The target is the cysteine protease avirulence protein AvrRpt2 from Burkholderia, or possibly one domain of it: MVDVRLNVPMVDQSGVKKTKSGSKALKNACWYAAACMVSYFHRPGPRLGIPALWRADQGLPSSRIPDLCAVEGLMVLNQPTSITPEWLAKVLTDFGPIWAAGKFLDRPDESDTEIGHVIVVTGIRQRIVHYNDPEGLPARTMLLSTLDTGRHQPDGLLVKAPDCY

The starting binder is a nanobody: EVQLVESGGGLVQPGGSLTLSCAASGFTVSSYLMAWYRQAPGKKRELVAGIFTDGDAFYMDSVKGRFTISRDNAKNSVYLQMNSLRAEDTAVYYCATFIWNRLINKMVWGQGTLVTVSS

In silico complex, binder last:
Amino acid sequence: MVDVRLNVPMVDQSGVKKTKSGSKALKNACWYAAACMVSYFHRPGPRLGIPALWRADQGLPSSRIPDLCAVEGLMVLNQPTSITPEWLAKVLTDFGPIWAAGKFLDRPDESDTEIGHVIVVTGIRQRIVHYNDPEGLPARTMLLSTLDTGRHQPDGLLVKAPDCY
Amino acid sequence: EVQLVESGGGLVQPGGSLTLSCAASGFTVSSYLMAWYRQAPGKKRELVAGIFTDGDAFYMDSVKGRFTISRDNAKNSVYLQMNSLRAEDTAVYYCATFIWNRLINKMVWGQGTLVTVSS
Repeated sequence: MVDVRLNVPMVDQSGVKKTKSGSKALKNACWYAAACMVSYFHRPGPRLGIPALWRADQGLPSSRIPDLCAVEGLMVLNQPTSITPEWLAKVLTDFGPIWAAGKFLDRPDESDTEIGHVIVVTGIRQRIVHYNDPEGLPARTMLLSTLDTGRHQPDGLLVKAPDCY
Repeated sequence: EVQLVESGGGLVQPGGSLTLSCAASGFTVSSYLMAWYRQAPGKKRELVAGIFTDGDAFYMDSVKGRFTISRDNAKNSVYLQMNSLRAEDTAVYYCATFIWNRLINKMVWGQGTLVTVSS
């Protein structure tokens, strides 16, 4: 039986920018908040994110994923054709939580990001995926099939690179 | 083959200055975000500074105003000017980039250059 759960600190995307206005900026911040959650899991302490990569008037385009990897010490996972519970459990065990971009909103996505909404996968129990949503929603669940269908390919799954903390 | 080679490290007194160099081969530095990381004894590597493909630069808070990253496209090189050095800046400094194309999907690191700040 597959059962992995990681204790990942929650980061709310509304906290990425100091201003209390700019609702579009809040919707475009999920990738940043998710990257913070992954980083905090591996190294507690001050946020390492880079304001220059942040663009309030747009989400993260896929062409900037290498930049995110370079500044946050992440790497792009080679995605399987179909995500199995065993593969996901091994990734979580070996690399920690997963920054996961895709069609993960149950409503129309109003952000400007082409990679969709970003969540942080924190666990798997059998075929139930556990995740944190940067919209201030910790400890969420989805079916593995929802993650498998919704994930952005080929570059929508990031983890902390082993040599970068 | 992709390679990064750092140089310019050494021993310096607090308040002193050093310039680190990173020579790249096998790829064009202007095509990727280039970064400096550092690793102090017994600690994990941490990001110090980076320069985007458009030349915009960013820094960790503790080095802001003291360190300057720059790029020379003609020499395919990146530099870190370090001023007002402090004991806590003592570390091995690494030049790095993330390369993702059909052949390469990884962080590329140099071998590092040691900076020691000691009175």

The site includes helical target residues around Ala52 and from Arg64 to Glu72, a strand from Leu74 to Val76, and loops including the tail that ends in Cys164 and Tyr165. It offers nonpolar side chains alongside backbone groups capable of hydrogen bonding. The nanobody meets it with its three binding loops (CDR1, CDR2 and CDR3) and part of its framework.

All structures and binding effects here are computed, not measured. Each variant makes one edit to the binder and is compared with the incumbent, the best design so far.

## Variant 1

What does Phe98→Arg in CDR3 do?

Predicted affinity decreases sharply. Phe98 lies among target Pro66, Cys69, Ala70, Met75 and Val76, whereas the arginine variant cannot be placed reliably. This nonpolar pocket probably offers little compensation for burying a charge.

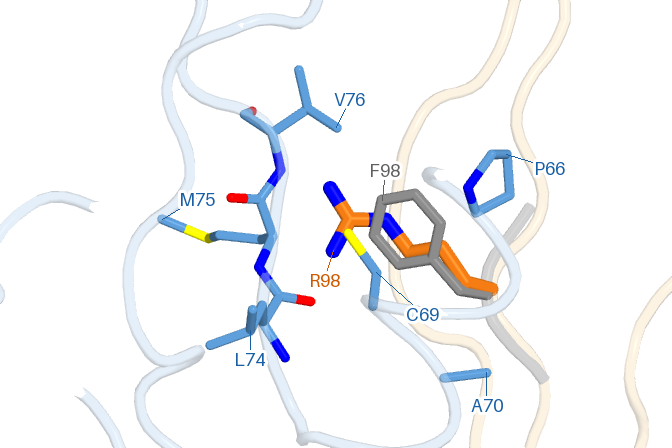
Phe98→Arg is laid onto the earlier design's pose, with the old side chain gray, the new one orange, and target residues including Pro66, Ala70 and Val76 blue. These views use one predicted model apiece and draw its polar contacts as dashes; the description keeps to bonds found in a majority of the models.

## Variant 2

How does Phe58→Tyr in CDR2 fare?

It comes out behind in the prediction. Phe58 rests against target Ala52 and Val71, and with tyrosine the binding pose is uncertain. Neither target side chain can hydrogen bond, so the added hydroxyl may lack a partner.

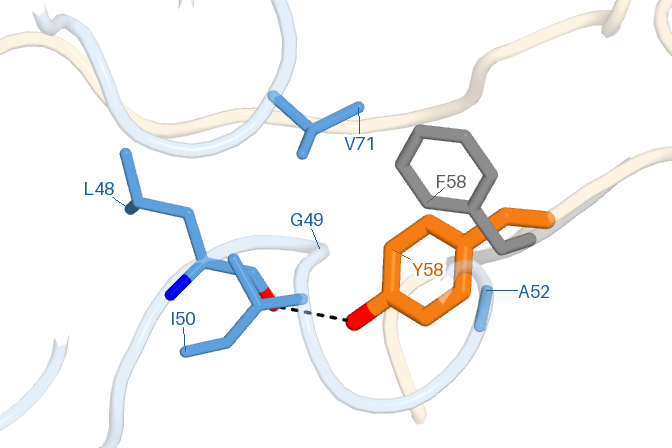
Phe58→Tyr is shown with target Leu48, Ala52 and Val71.

## Variant 3

What follows from Asp54→Phe in CDR2?

Predicted affinity decreases. Asp54 has no persistent contact with the target, and the variant has no dependable pose, so contacts do not explain the loss.

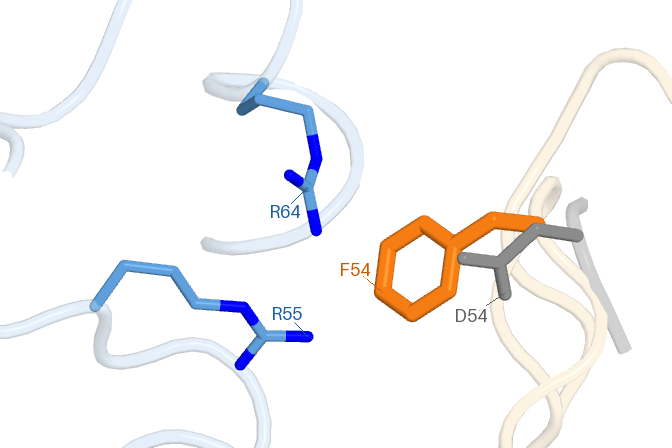
Asp54→Phe is shown with target Arg55 and Arg64.

## Variant 4

What is the effect of Asn105→Val in CDR3?

The prediction puts it behind the incumbent. Asn105 hydrogen bonds to target Asn78 and the backbone of Val76. Valine's side chain can make neither bond, which may be why the variant finds no clear placement.

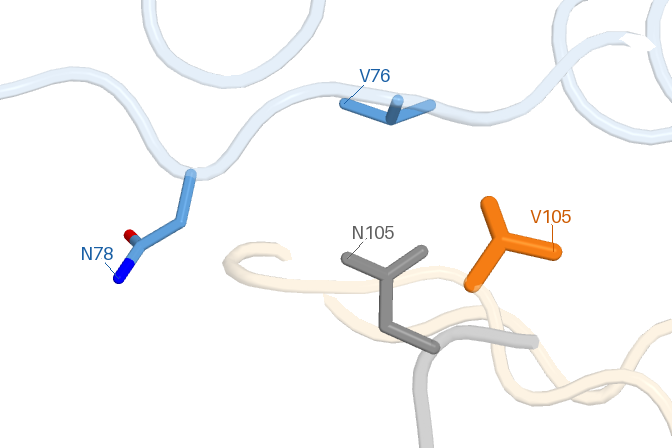
Asn105→Val appears with target Val76 and Asn78.

## Variant 5

How does Asn105→Asp, at the same position, compare?

Predicted affinity decreases here too, and the pose is unresolved. Aspartate keeps asparagine's shape but replaces its hydrogen bond donor with a charged oxygen. The bonds to target Val76 and Asn78 may depend on that donor.

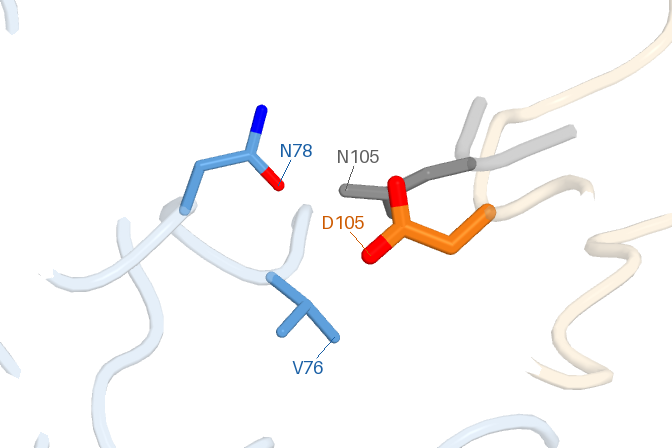
Asn105→Asp appears with target Val76 and Asn78.

## Variant 6

What happens with Phe52→Trp in CDR2?

The variant comes out behind in the prediction. Binder Phe52 touches target Ala52, Leu53 and Asp67. The larger ring may fit poorly against these helical residues, though there is no trustworthy pose to confirm it.

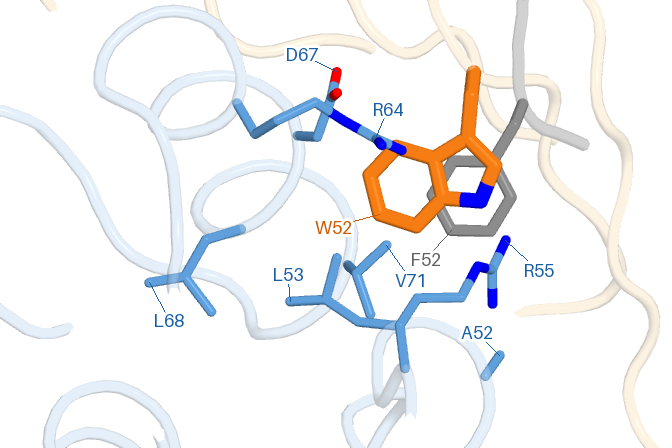
Phe52→Trp is drawn with target Ala52, Leu53, Arg64 and Asp67.

## Variant 7

Where does Phe98→Ile in CDR3 leave the design?

Its predicted affinity decreases, and its placement is uncertain. Isoleucine is nonpolar, but its short, branched side chain probably cannot span the pocket from target Pro66 to Val76 as the ring does.

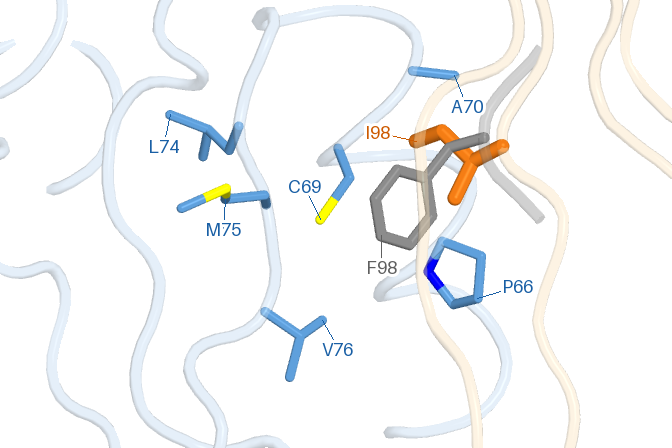
Phe98→Ile is laid onto the earlier design's pose beside target Pro66, Cys69, Met75 and Val76.

## Variant 8

What does Met107→Gln in CDR3 do?

It falls behind in the prediction, leaving the starting design as the incumbent. Met107 lies against target Ala70 and Cys164, while the variant yields no reliable pose. Glutamine has similar length, so its polarity is the likelier problem.

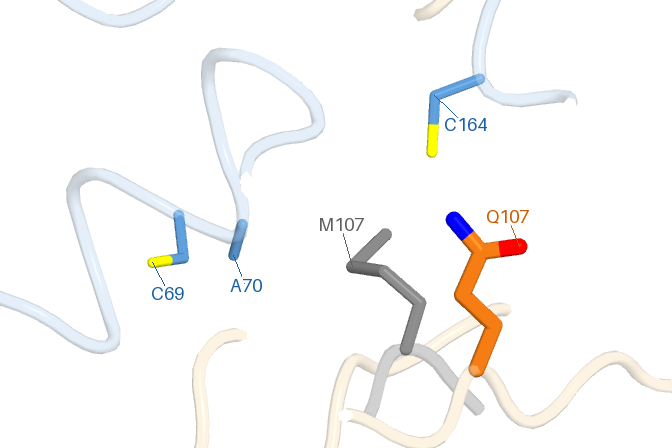
Met107→Gln is shown with target Cys69, Ala70 and Cys164.

## Variant 9

How does Phe98→Tyr in CDR3 fare?

Predicted affinity increases greatly, and this variant becomes the incumbent. Tyrosine keeps the ring's contacts with target Pro66, Cys69, Ala70, Met75 and Val76, and adds a hydrogen bond to the Val76 backbone. The gain probably comes from satisfying a polar backbone group while still filling the pocket.

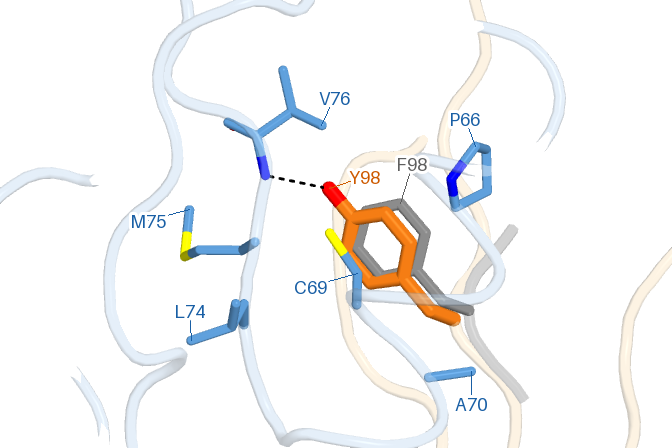
Phe98→Tyr is shown with target Pro66, Cys69, Ala70, Met75 and Val76.

## Variant 10

What follows from Asn105→Phe in CDR3?

It comes out far behind in the prediction. The hydrogen bond to target Val76 gives way to a glancing touch. Binder Phe52 also loses target Arg64 and Asp67, and binder Lys44 loses target Arg43. New backbone-directed hydrogen bonds, from binder Tyr37 to target Gly73 and binder Arg45 to target Asp163 and Tyr165, apparently cannot compensate.

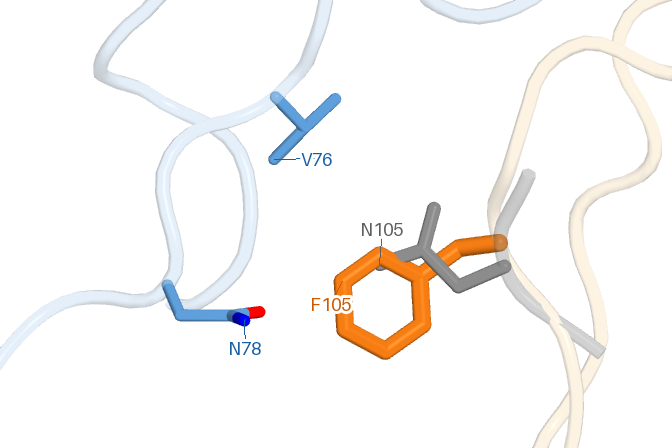
Asn105→Phe appears with target Val76 and Asn78, with the old binder laid onto the new pose.

## Variant 11

And what of Asn105→His at that position?

Predicted affinity decreases. Histidine only grazes target Val76, losing the hydrogen bond. Binder Arg45 gains a backbone bond to target Tyr165, but binder Phe52 and Met107 lose target Asp67 and Cys164, respectively. Histidine can donate hydrogen bonds, so asparagine's size and geometry seem to matter too.

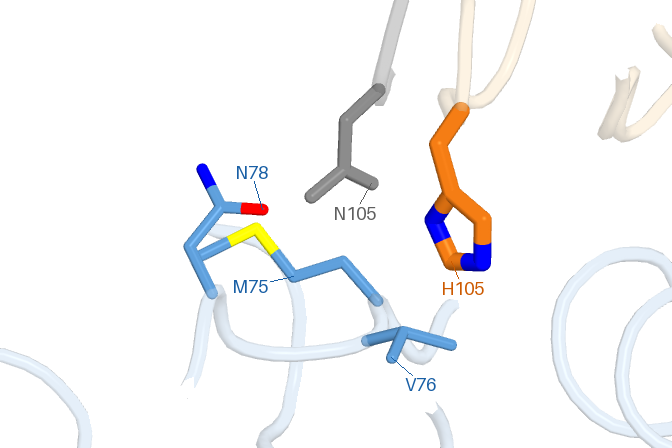
Asn105→His appears with target Met75, Val76 and Asn78.

## Variant 12

What is the effect of Phe58→Met in CDR2?

Predicted affinity is essentially unchanged, and the incumbent stays. Methionine keeps the contacts with target Ala52 and Val71, although binder Phe52 loses target Arg64. This suggests that position 58 needs nonpolar surface but not necessarily a ring.

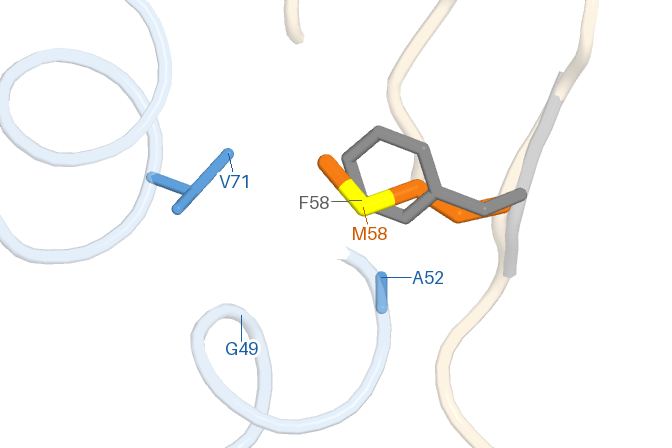
Phe58→Met is drawn with target Gly49, Ala52 and Val71.

## Variant 13

What happens with Met107→Phe in CDR3?

It comes out ahead in the prediction and is carried forward with Tyr98. Phenylalanine retains target Ala70 and Cys164 and also reaches Gly73. A broad, rigid ring plausibly covers these small residues better than a flexible chain.

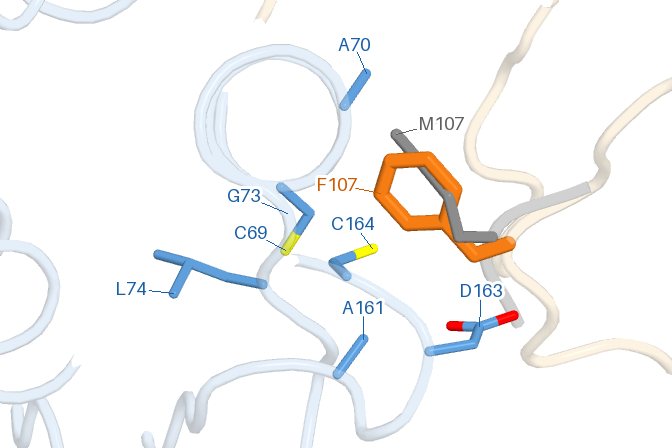
Met107→Phe is shown with target Ala70, Gly73 and Cys164.

## Variant 14

How does Phe52→Arg in CDR2 compare?

The prediction is about level, so Phe52 stays. The ring touches target Ala52, Leu53, Arg64 and Asp67, whereas arginine keeps only Arg64 and brings two positive charges together. These contacts do not explain why the edit costs so little.

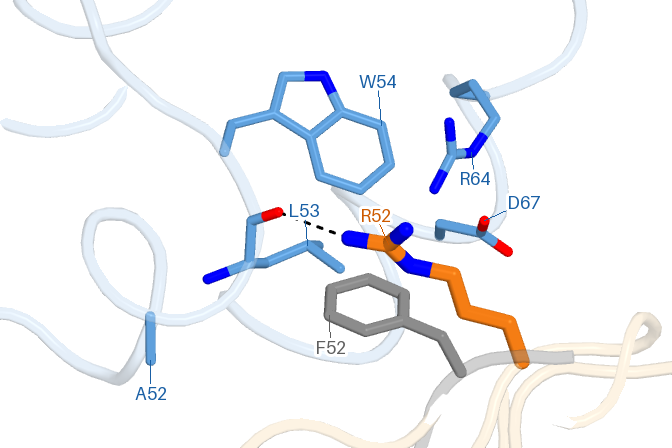
Phe52→Arg is drawn with target Ala52, Leu53, Arg64 and Asp67.

## Variant 15

What does Phe107→Thr in CDR3 do?

Predicted affinity decreases, and the edit is dropped. Threonine still meets target Cys164 but loses Ala70 and Gly73. Together with the glutamine result, this suggests a preference for a large nonpolar side chain.

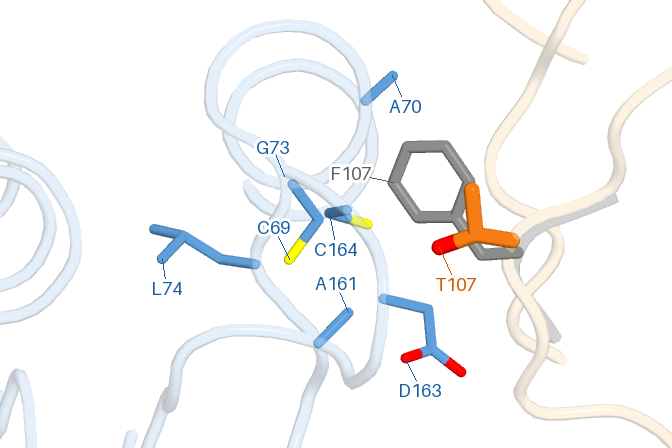
Phe107→Thr is shown with target Ala70, Gly73 and Cys164.

## Variant 16

Where does Trp100→Leu in CDR3 leave the design?

Predicted affinity increases, and Leu100 joins the incumbent. Tryptophan contacts target Val76, Pro154 and Asp155, while leucine sits against Pro66 instead. The smaller side chain may fit more comfortably beside the helix, though contacts alone do not settle why the trade pays.

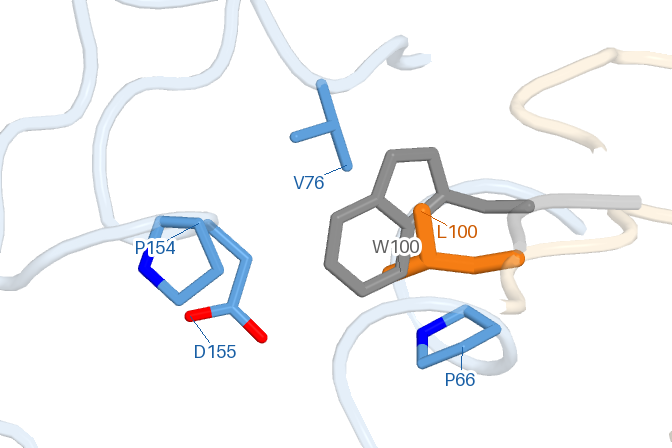
Trp100→Leu appears with target Pro66, Val76, Pro154 and Asp155.

## Variant 17

How does Phe58→Leu in CDR2 fare?

It comes out ahead in the prediction and is kept. Leucine retains target Ala52 and exchanges Val71 for Leu48. Elsewhere, binder Tyr37 gains a hydrogen bond to the target Gly73 backbone and binder Lys44 meets target Asp163 and Cys164, while binder Phe52 loses target Ala52. The compact side chain may let the framework settle more closely.

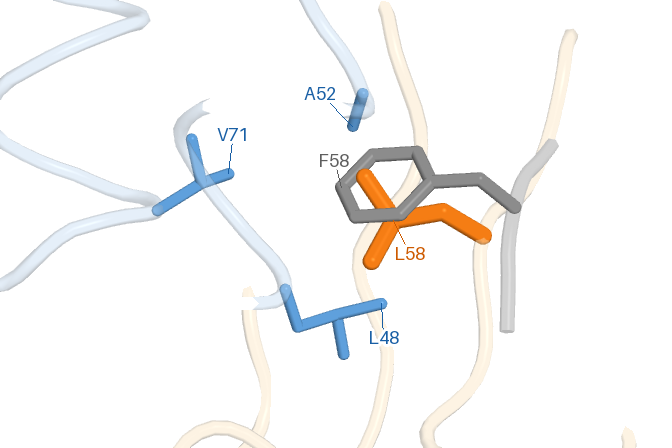
Phe58→Leu is drawn with target Leu48, Ala52 and Val71.

## The resulting design

The best design combines Phe58→Leu, Phe98→Tyr, Trp100→Leu and Met107→Phe. It comes out far ahead of the start in the prediction, with a confidently modelled interface.

Its sequence is: EVQLVESGGGLVQPGGSLTLSCAASGFTVSSYLMAWYRQAPGKKRELVAGIFTDGDALYMDSVKGRFTISRDNAKNSVYLQMNSLRAEDTAVYYCATYILNRLINKFVWGQGTLVTVSS

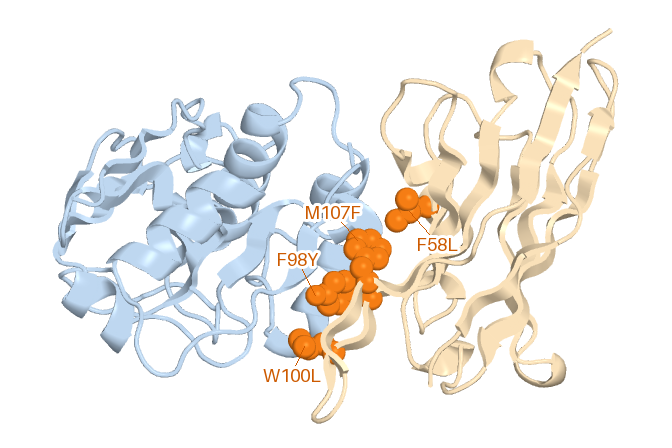
The whole final complex shows the target in pale blue and the binder in pale orange, with side chains that differ from the start as orange spheres.

## What this target wants

The predictions favor a CDR3 that combines nonpolar packing with hydrogen bonds to the target strand. Binder Tyr98 fills the pocket between helix and strand, and both it and Asn105 bond to the backbone of target Val76, with Asn105 also reaching target Asn78. Binder position 107 favors phenylalanine over the patch around target Ala70 and Gly73, while positions 58 and 100 favor leucine over the aromatics tried.

The binder's framework also takes part in the model, though no variant edits it: Tyr37 bonds to the backbone of target Ala70 and Gly73, and Arg45 pairs with the target's tail. Binder position 52 is less clear, tolerating arginine but, in an earlier incumbent, not tryptophan.

The predictions argue against arginine or isoleucine at binder position 98, polar side chains at 107, tyrosine at 58, phenylalanine at 54, and every tested replacement for the small, neutral amide of Asn105.